# Fitting an antibody to a Litoreibacter acetyltransferase

The surface our antibody covers is a patchwork of helix, strand and loop, dotted with acidic side chains. It belongs to a GNAT family acetyltransferase from Litoreibacter. All structures and outcomes here are computed, so experiments might tell a different story.

Here is the target: MSDRPTRHVHVSLRPYRRGDGPATHRVFYDAVHRGAAAHYSPYEREAWAPVDTPPDGWDDKLLAQNCQVAEMERRIVGFMSLTETGHIDMAFVAPQVMGAGVADQLYGRLEADARASGLAELTTDASHLARRFFARHGWEVVAAQTIKANGRDIENFRMHKTL

And here is the starting antibody Fv: VH: EVQLVESGGGLVQPGGSLRLSCAASGFKFSDRQMNWVRQAPGKGLEWVGQIIRRSDSYTTHYAESVKGRFTISRDDSKNSLYLQMNSLKTEDTAVYYCARWYVFNPEDAYWGQGTTVTVSS VL: DIVMTQTPLSLSVTPGQPASISCKSSQSLVHSYDRFLLNWVLQKPGQSPQRLIYEAKKRASGVPDRFSGSGSGTDFTLKISRVEAEDVGVYYCMQVINGYTFGQGTKLEIK

In silico complex, binder last:
């Protein structure tokens, strides 16, 4: 299985805006339940993404960050968010466009923005699925870790990149 | 509501020092990049520098005009931003603003009322 | 240091007439993916700067479409197609590719 996209689709990138909540949450929900199925049990995926509607505060959280959305034919197919201090908080792509370069385009914009804003480092808590993506972009694993989501233990990886 | 309140300005002779403070409230201070901006009498805005929290330290950047003379620091437990100004010159005379400013959030910029620094003999 | 030079430094405009402000940088403001990290901001009297244009050409949310930005590389222009009384203040271009550097400002007044 290749780390690199085997095909590219054309997307346009734009900042997240109020009202994007349902569409971005749908991408998150589908990425967890369908995209991560090879790495997480149904129990773990249910604990991670228990409902298919955005929780209270979803818009406010992403609006407080540098959050970019990827659109294809006016449909949101991916999003990625970066805090002002250099943490990539969310990184999700719709399953139907996985492996098509969407995450690479989102990440490339956010890394460039991070450098321009004066950040010296990036961090993230990557899923099993996302770990390879970030490693391909030069990130290193700092620690394997277990977090609690809705009463369940979920494994992920603290990762770091010096800019 | 977001509030930024500068203090510590005053009259100082060339070669002297001052320390400015900015008290922040109404937001999670430690999550935000912070900036100092100044405006000399009758002139435009001039960025002085920024400070960003890292996991175990801070990253700072300075305008060339103040490098080596000014130091930005912050105390996230006190929601406070500081500007230590040394080797002051008459050119440093300005109103100094602290600002919560993030270039990639186009709807979000706040700054305080400013504090006046006058450098003259 | 990147030097930002604005012209003119002041404008006096009859309401309804166009206005144009030039900004030149001492270095290219090109950023990854063909973006130019040049903002236009307006400081109304007694107010914080408000962003009008980001990435040289993109209007910030809520900014009327009588404001437009153009340019690339080192040369940028802000245009106001029909000046209104609420447009008074000082306009700055600002580079954001390496620190932040403002132009000198252009004061816009109503004639």
């Amino acid at each position: 299985m290749s780390d690199r996209p085997t095909r590219h689709v054309h997307v346009s990138l734009r900042p997240y805006r109020r009202g994007d909540g349902p569409a971005t949450h749908r991408v998150f929900y589908d990425a967890v339940h369908r995209g991560a199925a090879a790495h997480y049990s149904p129990y773990e995926r249910e604990a991670w993404a228990p409902v298919d509607t955005p929780p209270d505060g979803w818009d406010d959280k992403l609006l407080a960050q540098n959050c970019q959305v990827a659109e294809m034919e006016r449909r949101i197919v991916g999003f990625m968010s970066l805090t002002e201090t250099g943490h990539i908080d969310m990184a999700f792509v719709a399953p139907q466009v996985m492996g098509a370069g969407v995450a690479d385009q989102l990440y490339g914009r956010l890394e460039a923005d991070a450098r321009a804003s004066g950040l010296a480092e990036l961090t993230t808590d990557a899923s099993h699925l996302a770990r390879r993506f970030f490693a391909r972009h030069g990130w290193e694993v700092v620690a394997a870790q277990t977090i609690k989501a809705n009463g369940r233990d979920i494994e992920n990886f603290r990762m770091h990149k010096t800019l | 509501e977001v509030q930024l309140v500068e203090s510590g300005g005053g009259l100082v002779q060339p070669g002297g020092s001052l320390r400015l403070s900015c008290a922040a409230s109404g937001f999670k201070f430690s999550d935000r990049q912070m900036n100092w901006v100044r405006q000399a009498p009758g002139k435009g805005l001039e960025w002085v520098g920024q400070i960003i929290r890292r996991s175990d330290s801070y990253t700072t950047h300075y305008a060339e005009s103040v490098k080596g003379r000014f130091t930005i620091s912050r105390d996230d437990s006190k929601n406070s931003l500081y500007l230590q100004m040394n080797s002051l010159k008459t050119e440093d005379t300005a109103v100094y603003y602290c600002a919560r400013w993030y270039v990639f959030n186009p709807e979000d910029a706040y700054w305080g009322q400013g504090t006046t620094v006058t450098v003259s003999s | 240091d990147i030097v930002m030079t604005q012209t003119p430094l002041s404008l006096s405009v009859t309401p309804g007439q166009p206005a144009s402000i030039s900004c030149k940088s001492s270095q290219s403001l090109v950023h990854s993916y063909d973006r130019f990290l040049l903002n236009w901001v307006l400081q109304k009297p007694g107010q914080s700067p408000q962003r009008l244009i980001y990435e040289a050409k993109k209007r910030a949310s809520g900014v009327p479409d009588r404001f437009s930005g153009s340019g690339s590389g080192t040369d940028f222009t802000l245009k106001i197609s029909r000046v209104e009384a609420e447009d008074v203040g000082v306009y700055y271009c600002m580079q954001v590719i390496n620190g932040y550097t403002f132009g000198q400002g252009t004061k816009l007044e109503i004639k």

Numbering runs sequentially along each chain, not by an antibody scheme. At the outset, heavy-chain R32 and R54 form salt bridges with target E84 and E121, while light-chain R35 pairs with target D113. We compare each round with the best design so far, which we call the reference.

## Round 1: light-chain Y54V

We begin with light-chain Y54V, and predicted affinity is far lower. This framework tyrosine has no steady target contact, yet the valine variant cannot be placed confidently on the target. The contacts do not explain the loss.

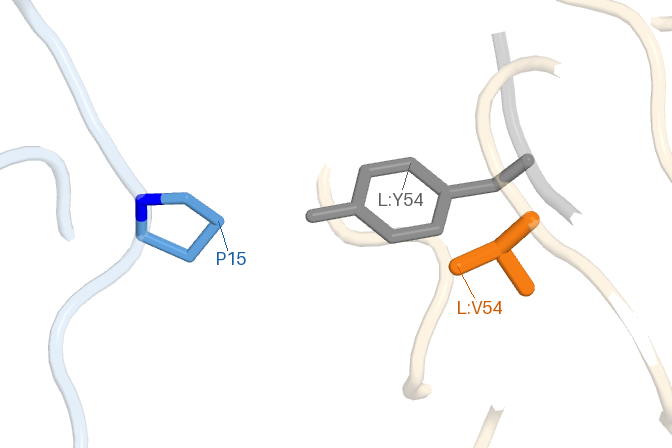
Light-chain Y54V near target P15, with the old side chain gray, the new one orange and the target blue. Only one of the repeated predictions is pictured each time, with dashes for its possible hydrogen bonds; the text follows the consensus of the predictions, so the two can differ.

## Round 2: heavy-chain P106A

With heavy-chain P106A, the modelled interface improves. Neither residue contacts the target steadily, but neighbouring heavy-chain N105 gains a hydrogen bond to the backbone of target A64. Removing proline's ring may let CDR-H3 settle differently. The gain comes despite like charges approaching: heavy-chain E107 near target E84, and light-chain E55 near target D113. This becomes the reference.

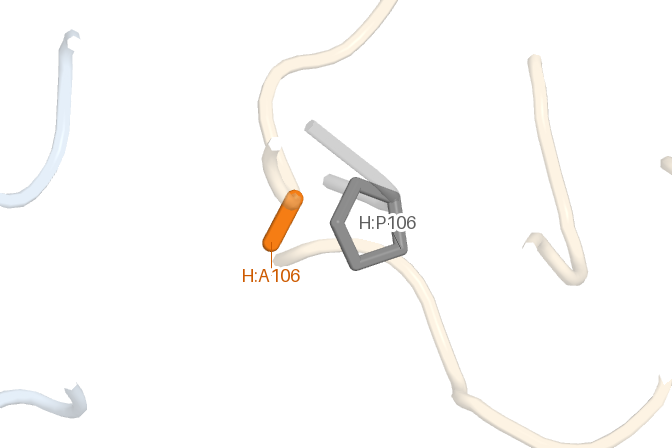
Heavy-chain P106A, with no target residue close enough to draw.

## Round 3: heavy-chain Q50S and T59W

The variant with heavy-chain Q50S and T59W is predicted to bind far worse. In CDR-H2, the glutamine grazes target S117 and G118, and the threonine rests against target A120. Afterwards, no reliable arrangement emerges. Tryptophan may crowd that target loop, but we cannot separate the replacements, and neither is kept.

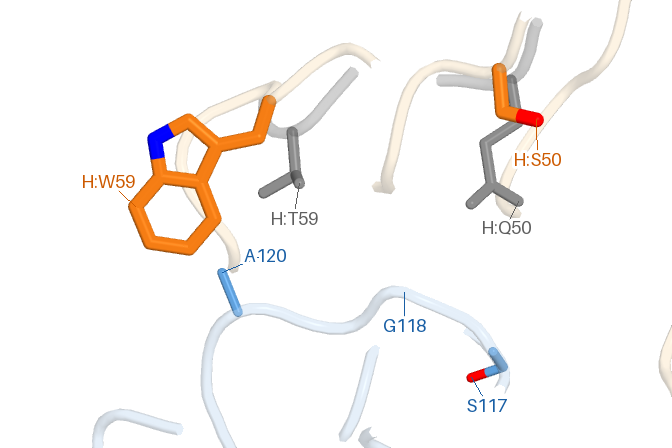
Heavy-chain Q50S and T59W beside target S117, G118 and A120.

## Round 4: heavy-chain I52R

Next comes heavy-chain I52R, and the modelled interface deteriorates sharply. The CDR-H2 isoleucine lies against target G118 and L119; with arginine, the docking becomes uncertain. A long, charged side chain probably fits this nonpolar contact poorly.

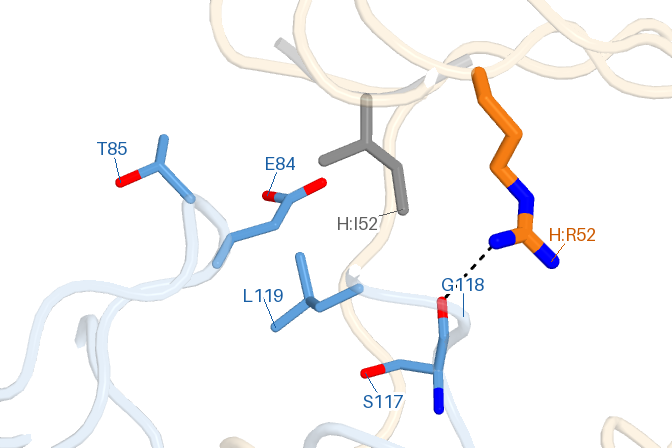
Heavy-chain I52R among target E84, T85, G118 and L119.

## Round 5: heavy-chain R32L and light-chain R35P

Combine heavy-chain R32L with light-chain R35P, and predicted affinity is much lower. These arginines, in CDR-H1 and CDR-L1, pair with target E84 and D113. Neither newcomer can form a salt bridge, and proline may also distort its loop. Either replacement could explain why the complex is no longer well defined.

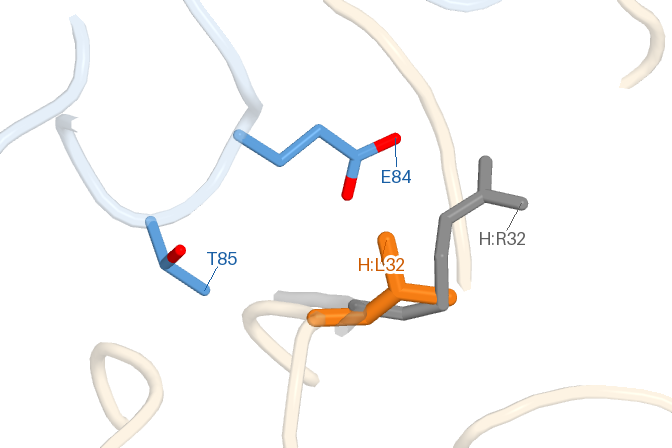
Heavy-chain R32L beside target E84 and T85.

## Round 6: heavy-chain S30M and N105I

With heavy-chain S30M and N105I, the antibody is predicted to bind much worse. The serine only brushes target T85, while the asparagine hydrogen-bonds to the backbone of target A64. Both new side chains are nonpolar, but without a dependable structure we cannot say which matters.

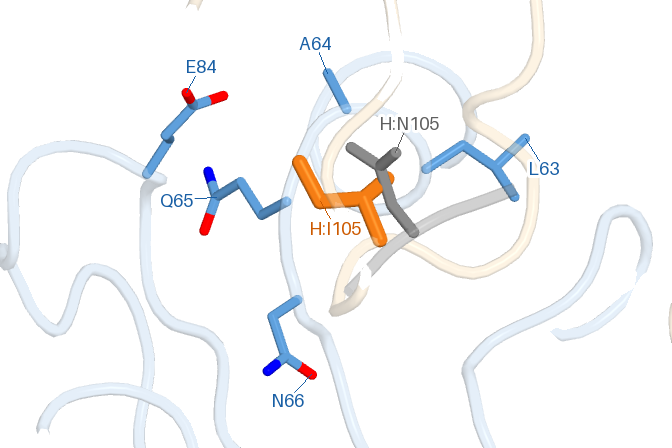
Heavy-chain N105I near target A64, Q65 and E84.

## Round 7: heavy-chain R54K and S55P

Heavy-chain R54K and S55P together leave predicted affinity far lower. Both original CDR-H2 residues hold target E121, arginine by a salt bridge and serine by backbone and side-chain hydrogen bonds. Lysine keeps the charge, but proline has neither a backbone NH nor a hydroxyl, which may be why the variant finds no convincing position.

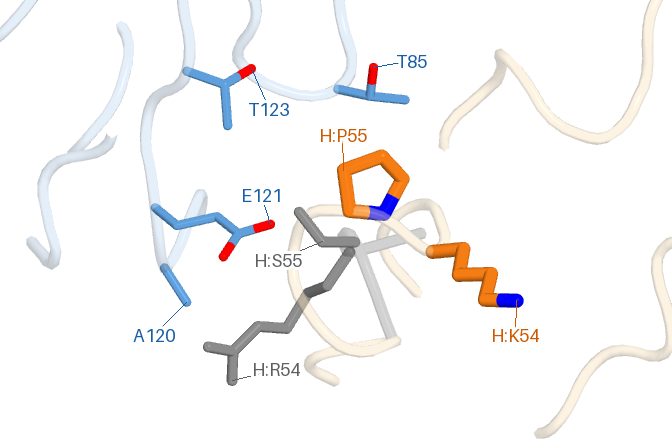
Heavy-chain R54K and S55P around target A120 and E121.

## Round 8: heavy-chain S55I and Y102G

Under heavy-chain S55I and Y102G, the modelled interface deteriorates severely. Isoleucine lacks the hydroxyl that serine offers target E121, and glycine removes a CDR-H3 ring lying against target N66 and E84. Either loss might suffice, and the new contacts are too uncertain to read.

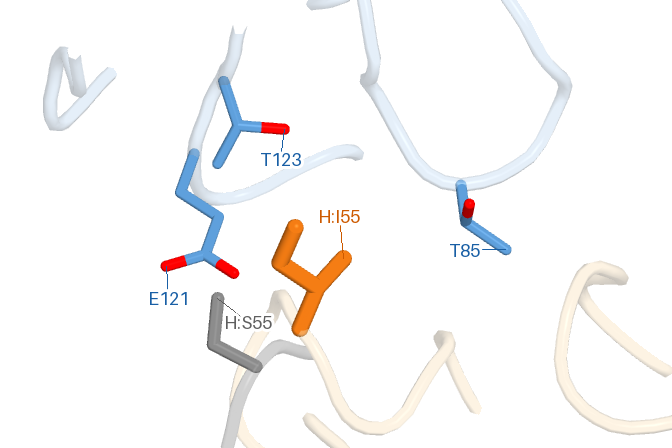
Heavy-chain S55I near target T85, E121 and T123.

## Round 9: heavy-chain R53K and S55R

Now take heavy-chain R53K and S55R: this variant is predicted to bind far worse. The lysine skims target T85, as its predecessor does. Serine's hydrogen bonds to target E121 give way to glancing contact with E121 and T123, and heavy-chain F104 loses target A116. Opposite charge alone seems a poor substitute for well-placed hydrogen bonds, though both replacements may contribute.

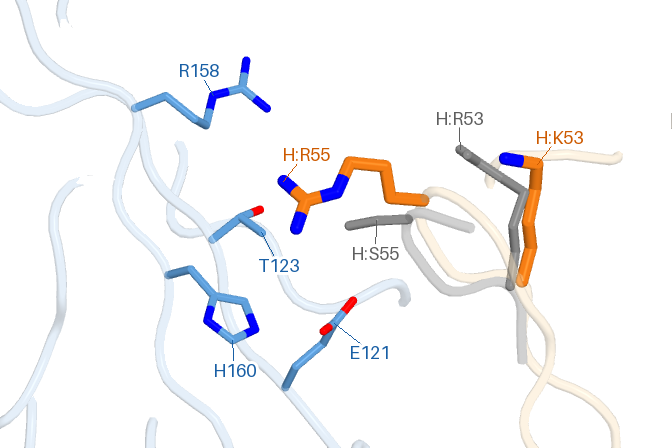
Heavy-chain R53K and S55R with target E121, T123, R158 and H160.

## Round 10: heavy-chain E107L and light-chain S32T

With heavy-chain E107L and light-chain S32T, predicted affinity is higher. Leucine removes a negative charge near target E84 and settles against target A64. In CDR-L1, threonine reaches target A112, where serine has no steady contact.

Heavy-chain N105 also gains packing against target A64 and Q65 and a hydrogen bond to target E84. Light-chain E55 no longer sits near target D113, though heavy-chain Y102 loses target N66. Less repulsion and closer packing plausibly help, but we cannot divide the credit. Both replacements join heavy-chain P106A in the reference.

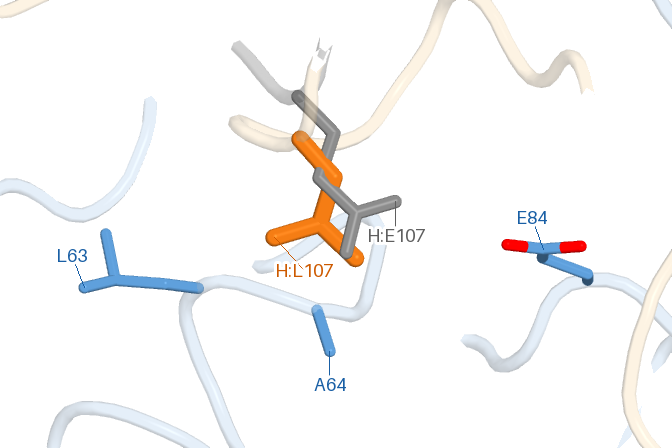
Heavy-chain E107L beside target L63, A64 and E84.

## Round 11: heavy-chain Y102R

Heavy-chain Y102R makes the modelled interface deteriorate greatly. Tyrosine leans on target E84, so you might expect arginine to offer a salt bridge, yet no trustworthy complex results. The ring's shape may matter more here than charge.

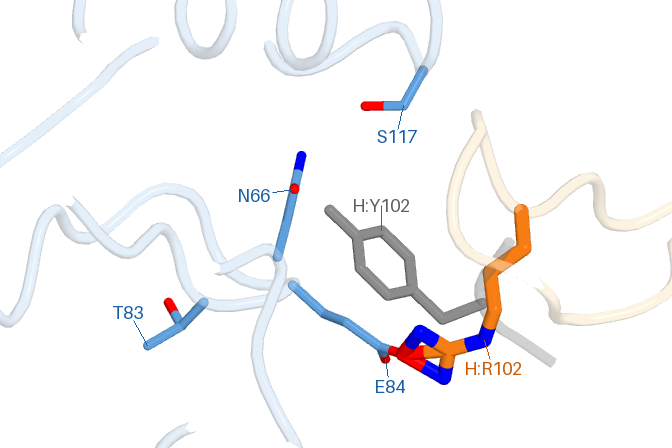
Heavy-chain Y102R among target N66, T83, E84 and S117.

## Round 12: heavy-chain Y102R and light-chain K58Y

Pair heavy-chain Y102R with light-chain K58Y, and predicted affinity is again far below that of the reference. The CDR-L2 replacement removes a positive charge near target R109, but the placement remains unreliable. Any relief apparently cannot offset replacing the ring beside target E84.

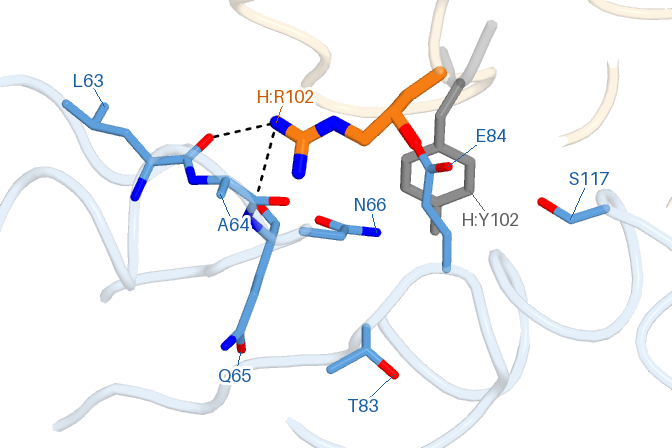
Heavy-chain Y102R near target A64, N66 and E84.

## Round 13: heavy-chain N105S

Heavy-chain N105S leaves predicted affinity about the same. Serine still nestles against target A64 and Q65, but lacks asparagine's hydrogen bonds to target E84 and the A64 backbone. Those bonds therefore seem dispensable in this setting. The reference keeps asparagine.

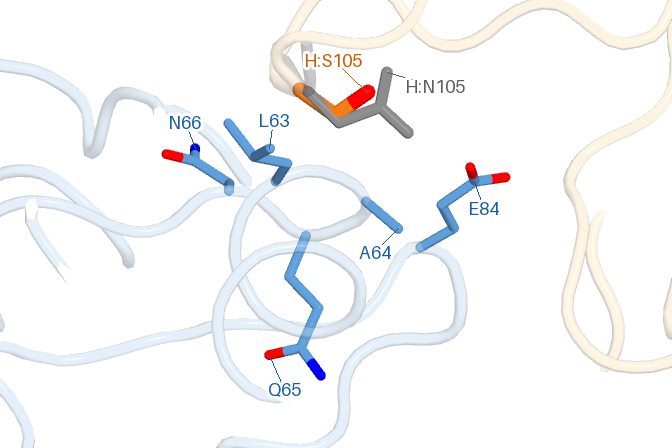
Heavy-chain N105S beside target A64, Q65 and E84.

## Round 14: heavy-chain R32F

Carrying heavy-chain R32F, the antibody is predicted to bind much worse. Arginine both presses against target E84 and pairs with its charge; with phenylalanine, the binding position is unclear. Together with the earlier leucine variant, this suggests that nonpolar bulk cannot stand in for the salt bridge.

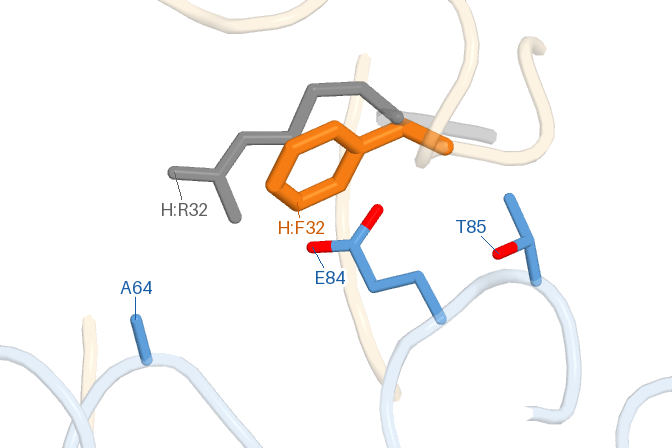
Heavy-chain R32F near target A64, E84 and T85.

## Round 15: heavy-chain F104S

After heavy-chain F104S, the modelled interface deteriorates steeply. This CDR-H3 ring spans target N66 on a strand and D113, A116 and S117 on a helix. Serine is probably too small to fill that space, and the variant has no clear docking arrangement.

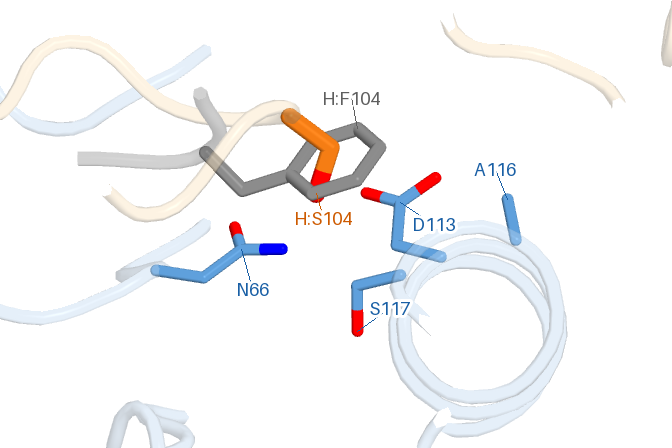
Heavy-chain F104S among target N66, D113, A116 and S117.

## Round 16: heavy-chain R53K

For heavy-chain R53K alone, predicted affinity is lower. Arginine only brushes target T85, whereas lysine sits against it and forms a salt bridge with target E121. However, heavy-chain R54 loses its own bridge and its packing against target A120 and E121. The lysine appears to displace a more useful partner, so the reference stands.

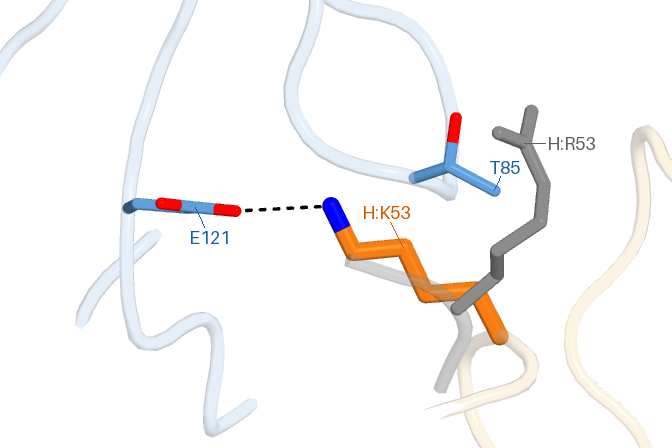
Heavy-chain R53K beside target T85 and E121.

## Round 17: heavy-chain I52R

Heavy-chain I52R returns on the current reference and is predicted to bind far worse. Isoleucine's contact with target G118 and L119 again gives way to an uncertain complex. The intervening replacements apparently do nothing to accommodate arginine.

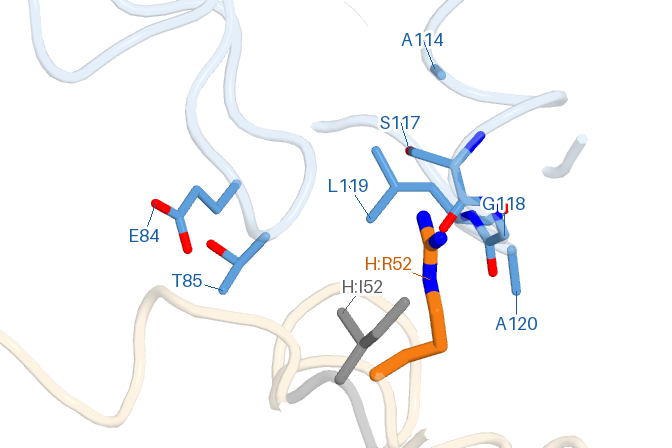
Heavy-chain I52R with target T85, G118, L119 and A120.

## Heavy-chain P106A and E107L with light-chain S32T

The best design overall comes from round 10 and is predicted to bind far better than the start. In its confidently modelled complex, heavy-chain A106 shares a backbone hydrogen bond with target L63, and light-chain Y54 touches target P15.

Here is its sequence: VH: EVQLVESGGGLVQPGGSLRLSCAASGFKFSDRQMNWVRQAPGKGLEWVGQIIRRSDSYTTHYAESVKGRFTISRDDSKNSLYLQMNSLKTEDTAVYYCARWYVFNALDAYWGQGTTVTVSS VL: DIVMTQTPLSLSVTPGQPASISCKSSQSLVHTYDRFLLNWVLQKPGQSPQRLIYEAKKRASGVPDRFSGSGSGTDFTLKISRVEAEDVGVYYCMQVINGYTFGQGTKLEIK

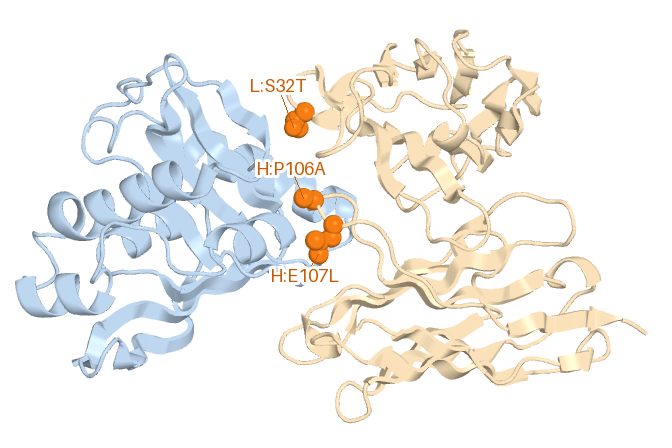
The whole final complex, with the target pale blue, the binder pale orange and the changed side chains as orange spheres.

So what does this target want? In the heavy chain, the predictions favor a positive R32 facing target E84, aromatic rings at Y102 and F104, and a nonpolar I52 against target G118 and L119. Around target E121, they favor leaving heavy-chain R53, R54 and S55 intact, although the last two are only replaced in combinations. That caveat also covers light-chain R35, the partner of target D113. Light-chain position 54 prefers tyrosine to valine.

Heavy-chain position 105 accepts either asparagine or serine, and 106 does better with alanine than proline. Heavy-chain L107 and light-chain T32 are favored as a pair. Finally, the predictions argue against shrinking the contacting rings, removing established salt bridges, or adding arginine simply because an acid lies nearby.